# Mutational analysis of a minibinder against an XRE-family antidote protein

Target sequence: METFANNIIPFSPTHSGEILRDEIEFINISQRKLATQMGVSYTALNEILNLKRSVSVEFALRVEAVLGLEAEMLMNMQSRYNIQIARTDKTSMQQINRIDSVI

Starting binder sequence: MSEEEFRRLRLEFFRIMKKAVRKAVEKNLNLEEFKEALEEELEKTGNEDLIKYASKKYAIRLEELYEFYKEKEQ

Structure prediction before any mutation:
């Protein structure tokens, strides 16, 4: 049995689609069958699983209904990922870093 | 294993994980101590499917889950 305590890997931000890919692999369900059960297009599901599209609130609620993953957890992970990726983008940060605090 | 059975494993894992987080907050455990406590709770179930599910699915993401649920306990 793997232990949770002994082999710490440095945390990197998790796109919520990675959680879904892990779940799909464990359950062994096809992307097309999952999309049908969620009532979403195959394309929308596939783009999220390939980290090309962020998880939306409605998508997260559909995942919760079908798979039992809490929607709020998925949205929180997606938001942390989006912010961390944005912070590493020098072009975006150049404009933001020029903004003066009102405090 | 059916999709419904996997859903039950997920719900059970999150129930156990939230209980472990609550205990960790009460005892001021660090991340490593929390991971050990969670592993002990999972092993107590004797449910090998649950243990396999948790290990495969969440071990590498456990810090992020811990931080999320810790915020909800406070």
């Amino acid at each position: 049995m793997e232990t949770f305590a002994n082999n710490i890997i440095p945390f990197s931000p998790t796109h919520s689609g990675e959680i879904l890919r892990d779940e799909i692999e464990f359950i062994n369900i096809s992307q097309r069958k999952l999309a049908t059960q969620m009532g979403v297009s195959y394309t929308a599901l596939n783009e999220i699983l390939n980290l090309k599209r962020s998880v939306s609130v409605e998508f997260a609620l559909r995942v919760e209904a079908v798979l039992g993953l809490e929607a709020e957890m998925l949205m929180n992970m997606q938001s942390r990922y989006n912010i961390q990726i944005a912070r590493t983008d020098k072009t975006s940060m150049q404009q933001i870093n020029r903004i003066d605090s009102v405090i | 294993m059916s999709e419904e059975e996997f859903r039950r494993l997920r719900l059970e894992f999150f129930r156990i994980m939230k209980k472990a987080v609550r205990k960790a907050v009460e005892k001021n455990l660090n991340l490593e101590e929390f991971k050990e406590a969670l592993e002990e709770e999972l092993e107590k179930t004797g449910n090998e499917d649950l243990i396999k599910y948790a290990s495969k699915k969440y071990a590498i993401r456990l810090e992020e889950l811990y931080e999320f649920y810790k915020e909800k306990e406070q």

The target is the XRE-family plasmid maintenance system antidote protein of Paludibacter propionicigenes, and the binder is a helical protein of 74 residues. The site spans two stretches of the target, S12 to N28 and V66 to R80, both mixing helix with loop and charged side chains with nonpolar ones.

All structures are computed, and every statement about binding rests on a prediction for the interface, not on a measurement. Each mutant is compared with its parent, the best design up to that point. Mutations are always in the binder, and target residues are labelled as such.

## Helices 1 and 4

Once R10D is introduced into helix 1, the binder is predicted to bind more loosely. The mutation replaces a long, positive side chain with a short, negative one. Neither the starting design nor the mutant has a reliable modelled position on the target, so no specific contact explains the difference.

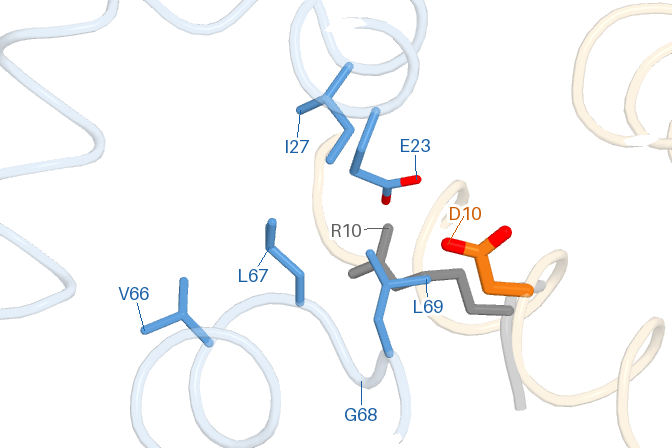
R10D near target E23, I27 and V66 to L69, with the old side chain in gray, the new one in orange and target residues in blue. Only one of the repeated predictions is pictured each time, with dashes for its possible hydrogen bonds; only those that persist from model to model count as bonds in the text.

The predicted affinity of E67D, in helix 4, comes out about even with the parent's. The side chain keeps its charge and shortens by one carbon. The binder's placement remains uncertain, and the starting design is retained.

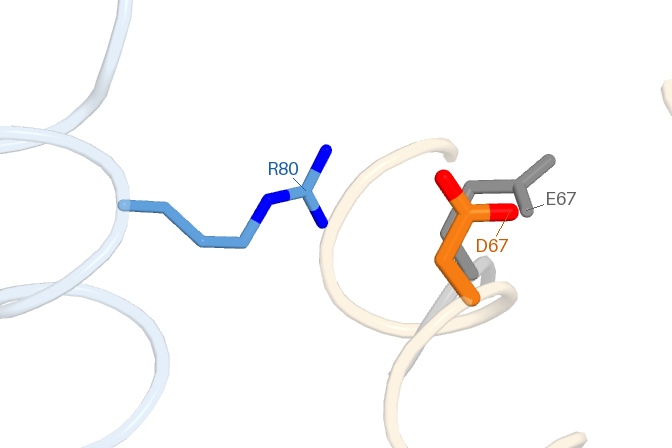
E67D shown with target R80.

Under R10Y, interaction with the target is expected to be disfavoured. An aromatic ring takes the place of the flexible, charged arginine, but again there is no dependable complex from which to read a cause.

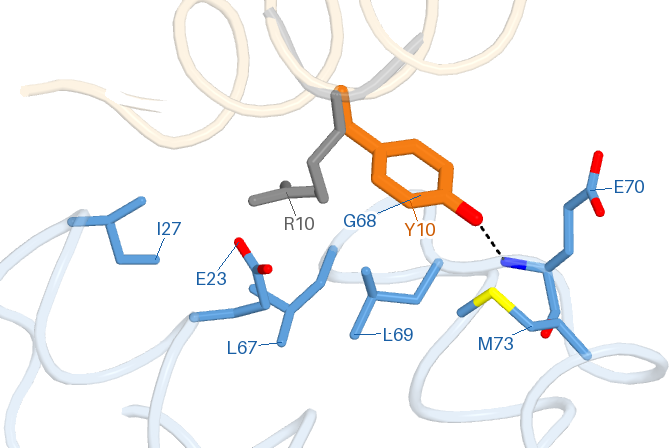
R10Y shown with target E23, I27, L67 to E70 and M73.

E3M/F6Y, a pair of mutations in helix 1, is predicted to bind better than the parent. The binder now takes up a defined position. M3 lies against target I27 and L67, while Y6 contacts target E23, F26, I27 and L67 and forms a hydrogen bond with that glutamate.

Methionine plausibly suits this nonpolar patch better than a charged glutamate, and tyrosine adds a hydroxyl for the target's carboxylate while keeping the ring. Neither mutation is tested alone, so the credit cannot be divided. The double mutant becomes the parent.

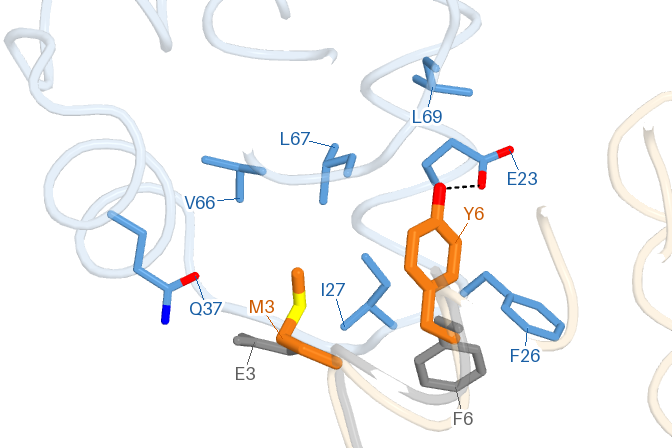
E3M/F6Y shown with target E23, F26, I27, Q37, V66, L67 and L69.

## Helices 1 and 2

E32R, in helix 2, does essentially nothing to predicted binding. E32 only grazes target A5, and R32 has no persistent partner. So peripheral a position apparently tolerates a charge reversal, and the parent is kept.

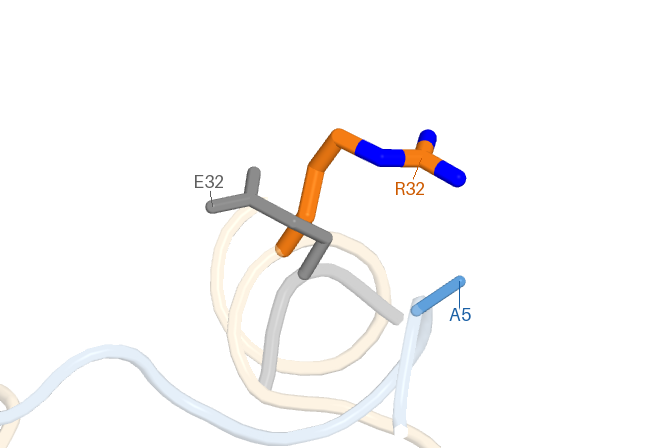
E32R shown with target A5.

Should R7F be adopted in helix 1, the target is expected to be held more weakly. R7 makes only marginal contact with target V66 and L67, yet with phenylalanine the binder loses its defined placement. Nearby nonpolar residues evidently do not guarantee a fit for a rigid ring.

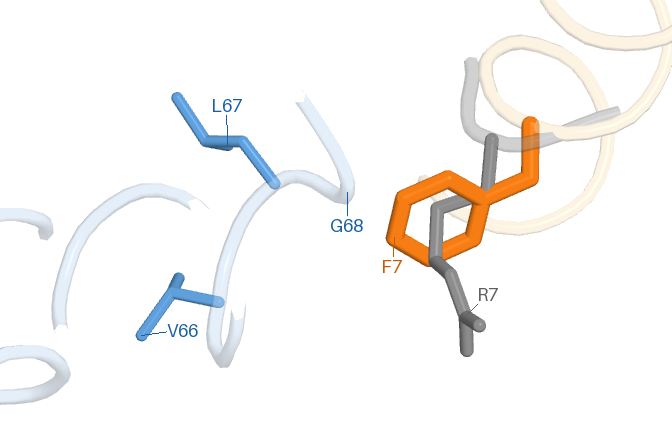
R7F shown with target V66, L67 and G68.

With R7Y/L9W, the modelled binding is looser than the parent's. The mutations put large rings at the light contact with target V66 and L67, and at the point where L9 rests on target F26. The complex becomes uncertain, and either substitution, or both, could be responsible.

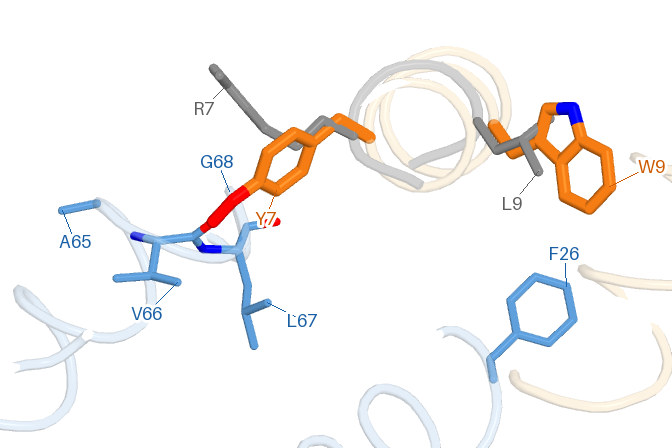
R7Y/L9W shown with target F26 and A65 to G68.

The computed affinity of R7W falls behind the parent's. Like the other mutants with a ring at position 7, it yields no reliable complex. The shared outcome suggests that bulky aromatics are poorly accommodated beside target V66 and L67.

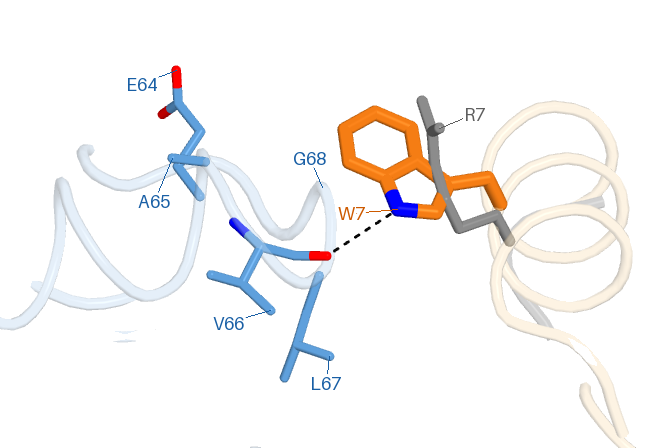
R7W shown with target E64 to G68.

Under R10Y/L38I, binding is predicted to be disfavoured. In the parent, R10 lies along target G68 and L69 and hydrogen-bonds to the glycine backbone, whereas L38, in helix 2, has no lasting target contact. The mutant has no well-defined position.

Losing the arginine's loop contact is a plausible cause, consistent with the lower predictions for R10D and R10Y in the starting design. An effect of L38I cannot be excluded.

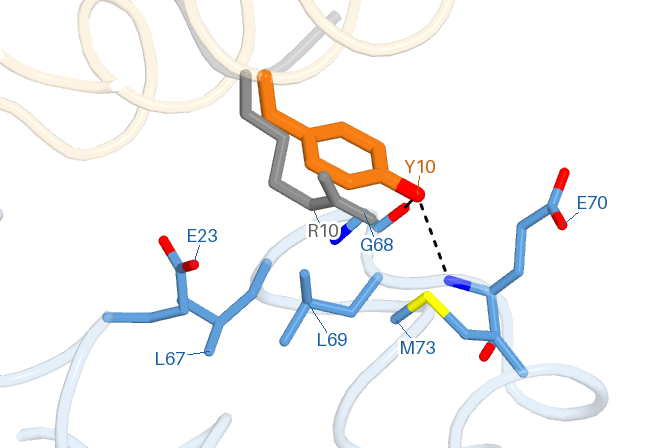
R10Y shown with target E23, L67 to E70 and M73.

Versus the parent, E39R in helix 2 is predicted to bind worse. E39 merely brushes target M1, yet reversing its charge leaves the complex uncertain. That faint contact does not explain the result, and E3M/F6Y remains the parent.

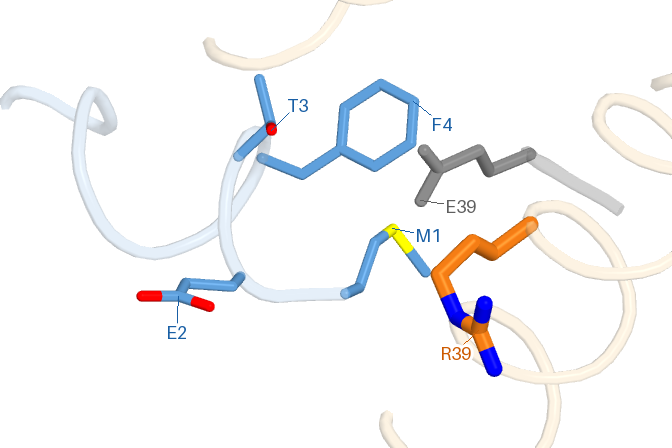
E39R shown with target M1 to F4.

L9I, in helix 1, improves predicted binding by a large margin. Leucine and isoleucine both sit against target F26, so the partner is unchanged, but elsewhere R7 gains a hydrogen bond to the backbone of target V66. Moving the side-chain branch closer to the backbone may seat the helix more favourably, although the contacts only partly account for so large an effect. L9I is carried forward.

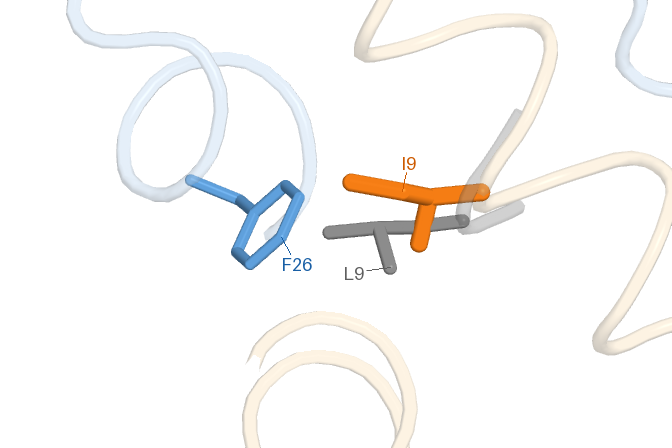
L9I shown with target F26.

## Helix 3 and the adjoining loop

Should Y53V be adopted in helix 3, the target is expected to be held far more weakly. Y53 lies against target E23 and F26 and hydrogen-bonds to the glutamate. Valine has neither the tyrosine's reach nor its hydroxyl, and the mutant has no dependable placement.

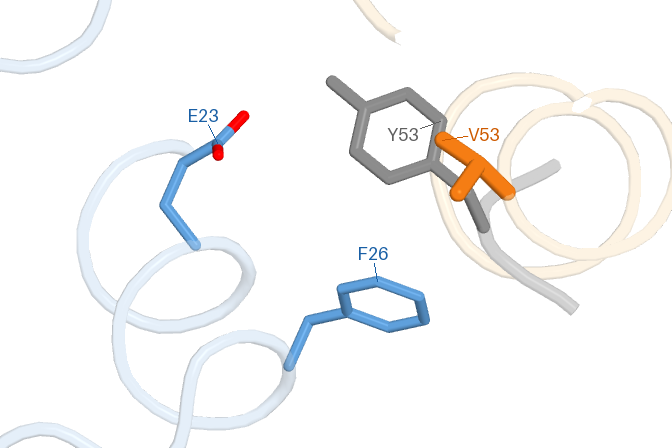
Y53V shown with target E23 and F26.

With Y53I/R61K, the binder is predicted to bind much more loosely. Isoleucine cannot reproduce the hydrogen bond from Y53 to target E23. The second mutation replaces R61, a loop residue that contacts target T14, E18 and I19 and forms salt bridges with target E18 and D22.

Lysine keeps the charge but lacks arginine's broad guanidinium group. The complex is again uncertain, and since the change at position 53 could suffice, the cost of R61K is unknown.

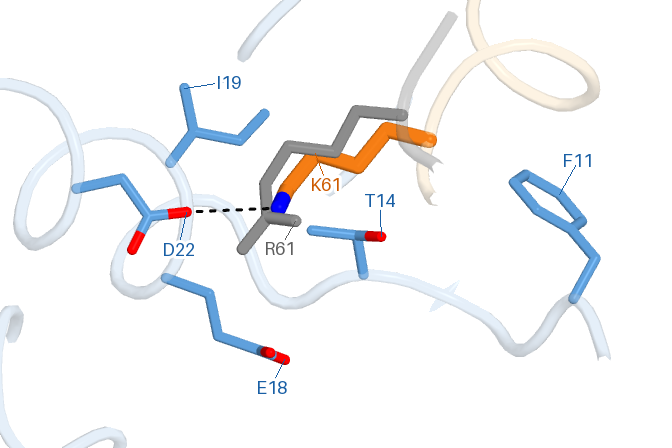
R61K shown with target F11, T14, E18, I19 and D22.

The predicted affinity of Y53F comes out far behind the parent's. The ring still meets target F26, but the hydrogen bond and packing with target E23 disappear. Elsewhere, binder M1 loses its packing and backbone hydrogen bond with target I27, and I9 loses contact with target F26.

Only a hydroxyl has been removed, and every tested replacement of Y53 lacks it. Its bond to target E23 therefore appears to help position the binder well beyond this one residue. The parent keeps Y53.

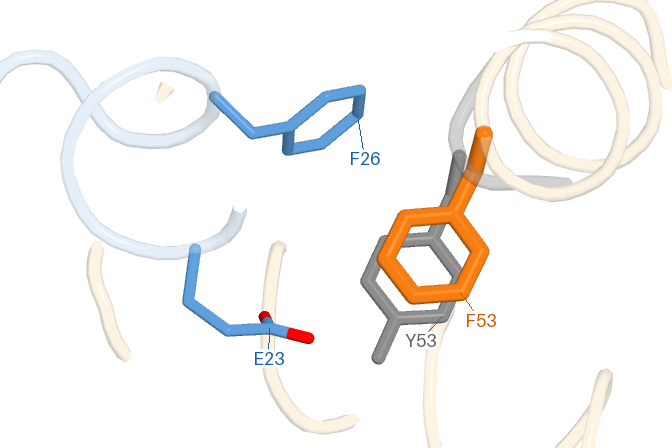
Y53F shown with target E23 and F26.

## Contacts near target V66 and E23

Under R7Q, in helix 1, interaction with the target is predicted to be favoured. Glutamine preserves the hydrogen bond to the backbone of target V66, and binder K56 gains contact with target D22. Position 7 thus seems not to need a positive charge. A slender, neutral hydrogen-bond donor may fit where the aromatic rings do not, although the source of its advantage over arginine is unclear. R7Q joins the parent.

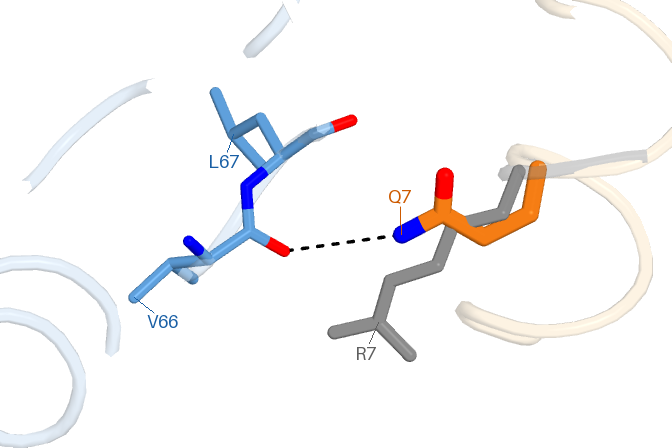
R7Q shown with target V66 and L67.

Versus that parent, K57V in helix 3 is predicted to bind far better. K57 forms a salt bridge with target E23, whereas V57 packs against target D22 and E23. The neighbouring binder residue Y58 gains contact with target I19 and a hydrogen bond to target E23.

Several other interactions lapse: binder F14 with target M73, binder K56 with target D22, and the hydrogen bond from binder R61 to the backbone of target E18. The compact valine may let helix 3 settle and open the glutamate to Y58, an exchange that apparently outweighs these losses and that of the salt bridge. K57V is retained.

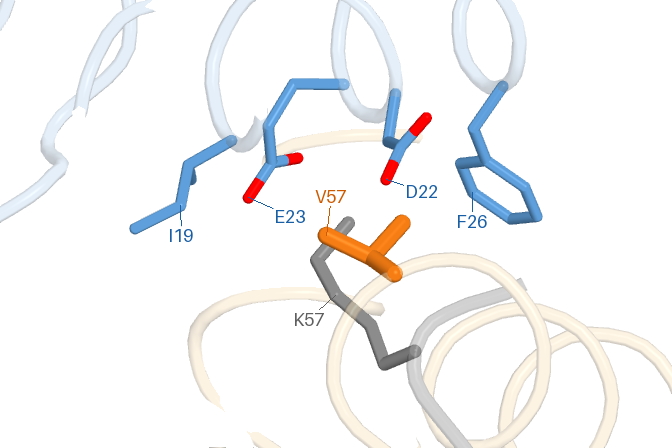
K57V shown with target I19, D22, E23 and F26.

## The resulting interface

The best design is E3M/F6Y/R7Q/L9I/K57V. It is predicted to bind far better than the starting design, and its interface is modelled with confidence.

Final binder sequence: MSMEEYQRIRLEFFRIMKKAVRKAVEKNLNLEEFKEALEEELEKTGNEDLIKYASKVYAIRLEELYEFYKEKEQ

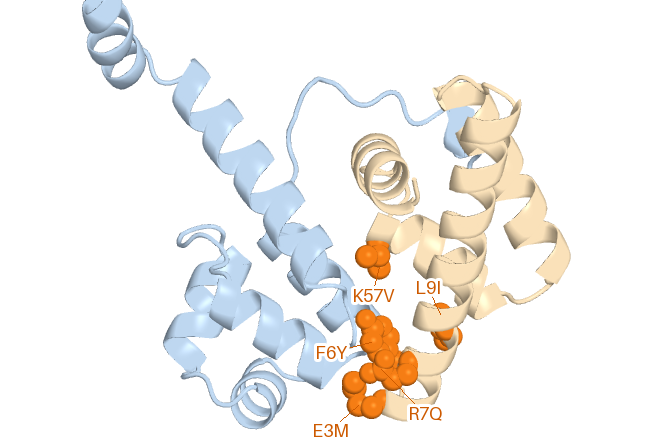
The final complex, with the target in pale blue, the binder in pale orange and side chains that differ from the start as orange spheres.

The predictions favour tyrosines around target E23, which accepts hydrogen bonds from binder Y6, Y53 and Y58. The evidence is most direct for Y53, and a compact valine at position 57 is preferred to a salt-bridging lysine. Target F26 and I27 take nonpolar packing: binder M1 and Y6 meet both, while I9 and Y53 meet the phenylalanine. Isoleucine is favoured over leucine at position 9. M3 has no steady contact in the final model, so its role is unresolved.

The backbone from target V66 to G68 suits slender hydrogen-bond donors, supplied by binder Q7 and R10. Binder R61 pairs with target D22, E64 hydrogen-bonds to target T14, and K18 and K72 form salt bridges with target E70. Binder L65, F68 and Y69 cover target M73 and its neighbours. The contacts of these last two groups, from R61 onward, are seen in the model but not tested by single mutations.

The predictions argue against aromatic rings at position 7, aspartate or tyrosine at position 10, arginine at position 39 and, most strongly, loss of the tyrosine hydroxyl at position 53.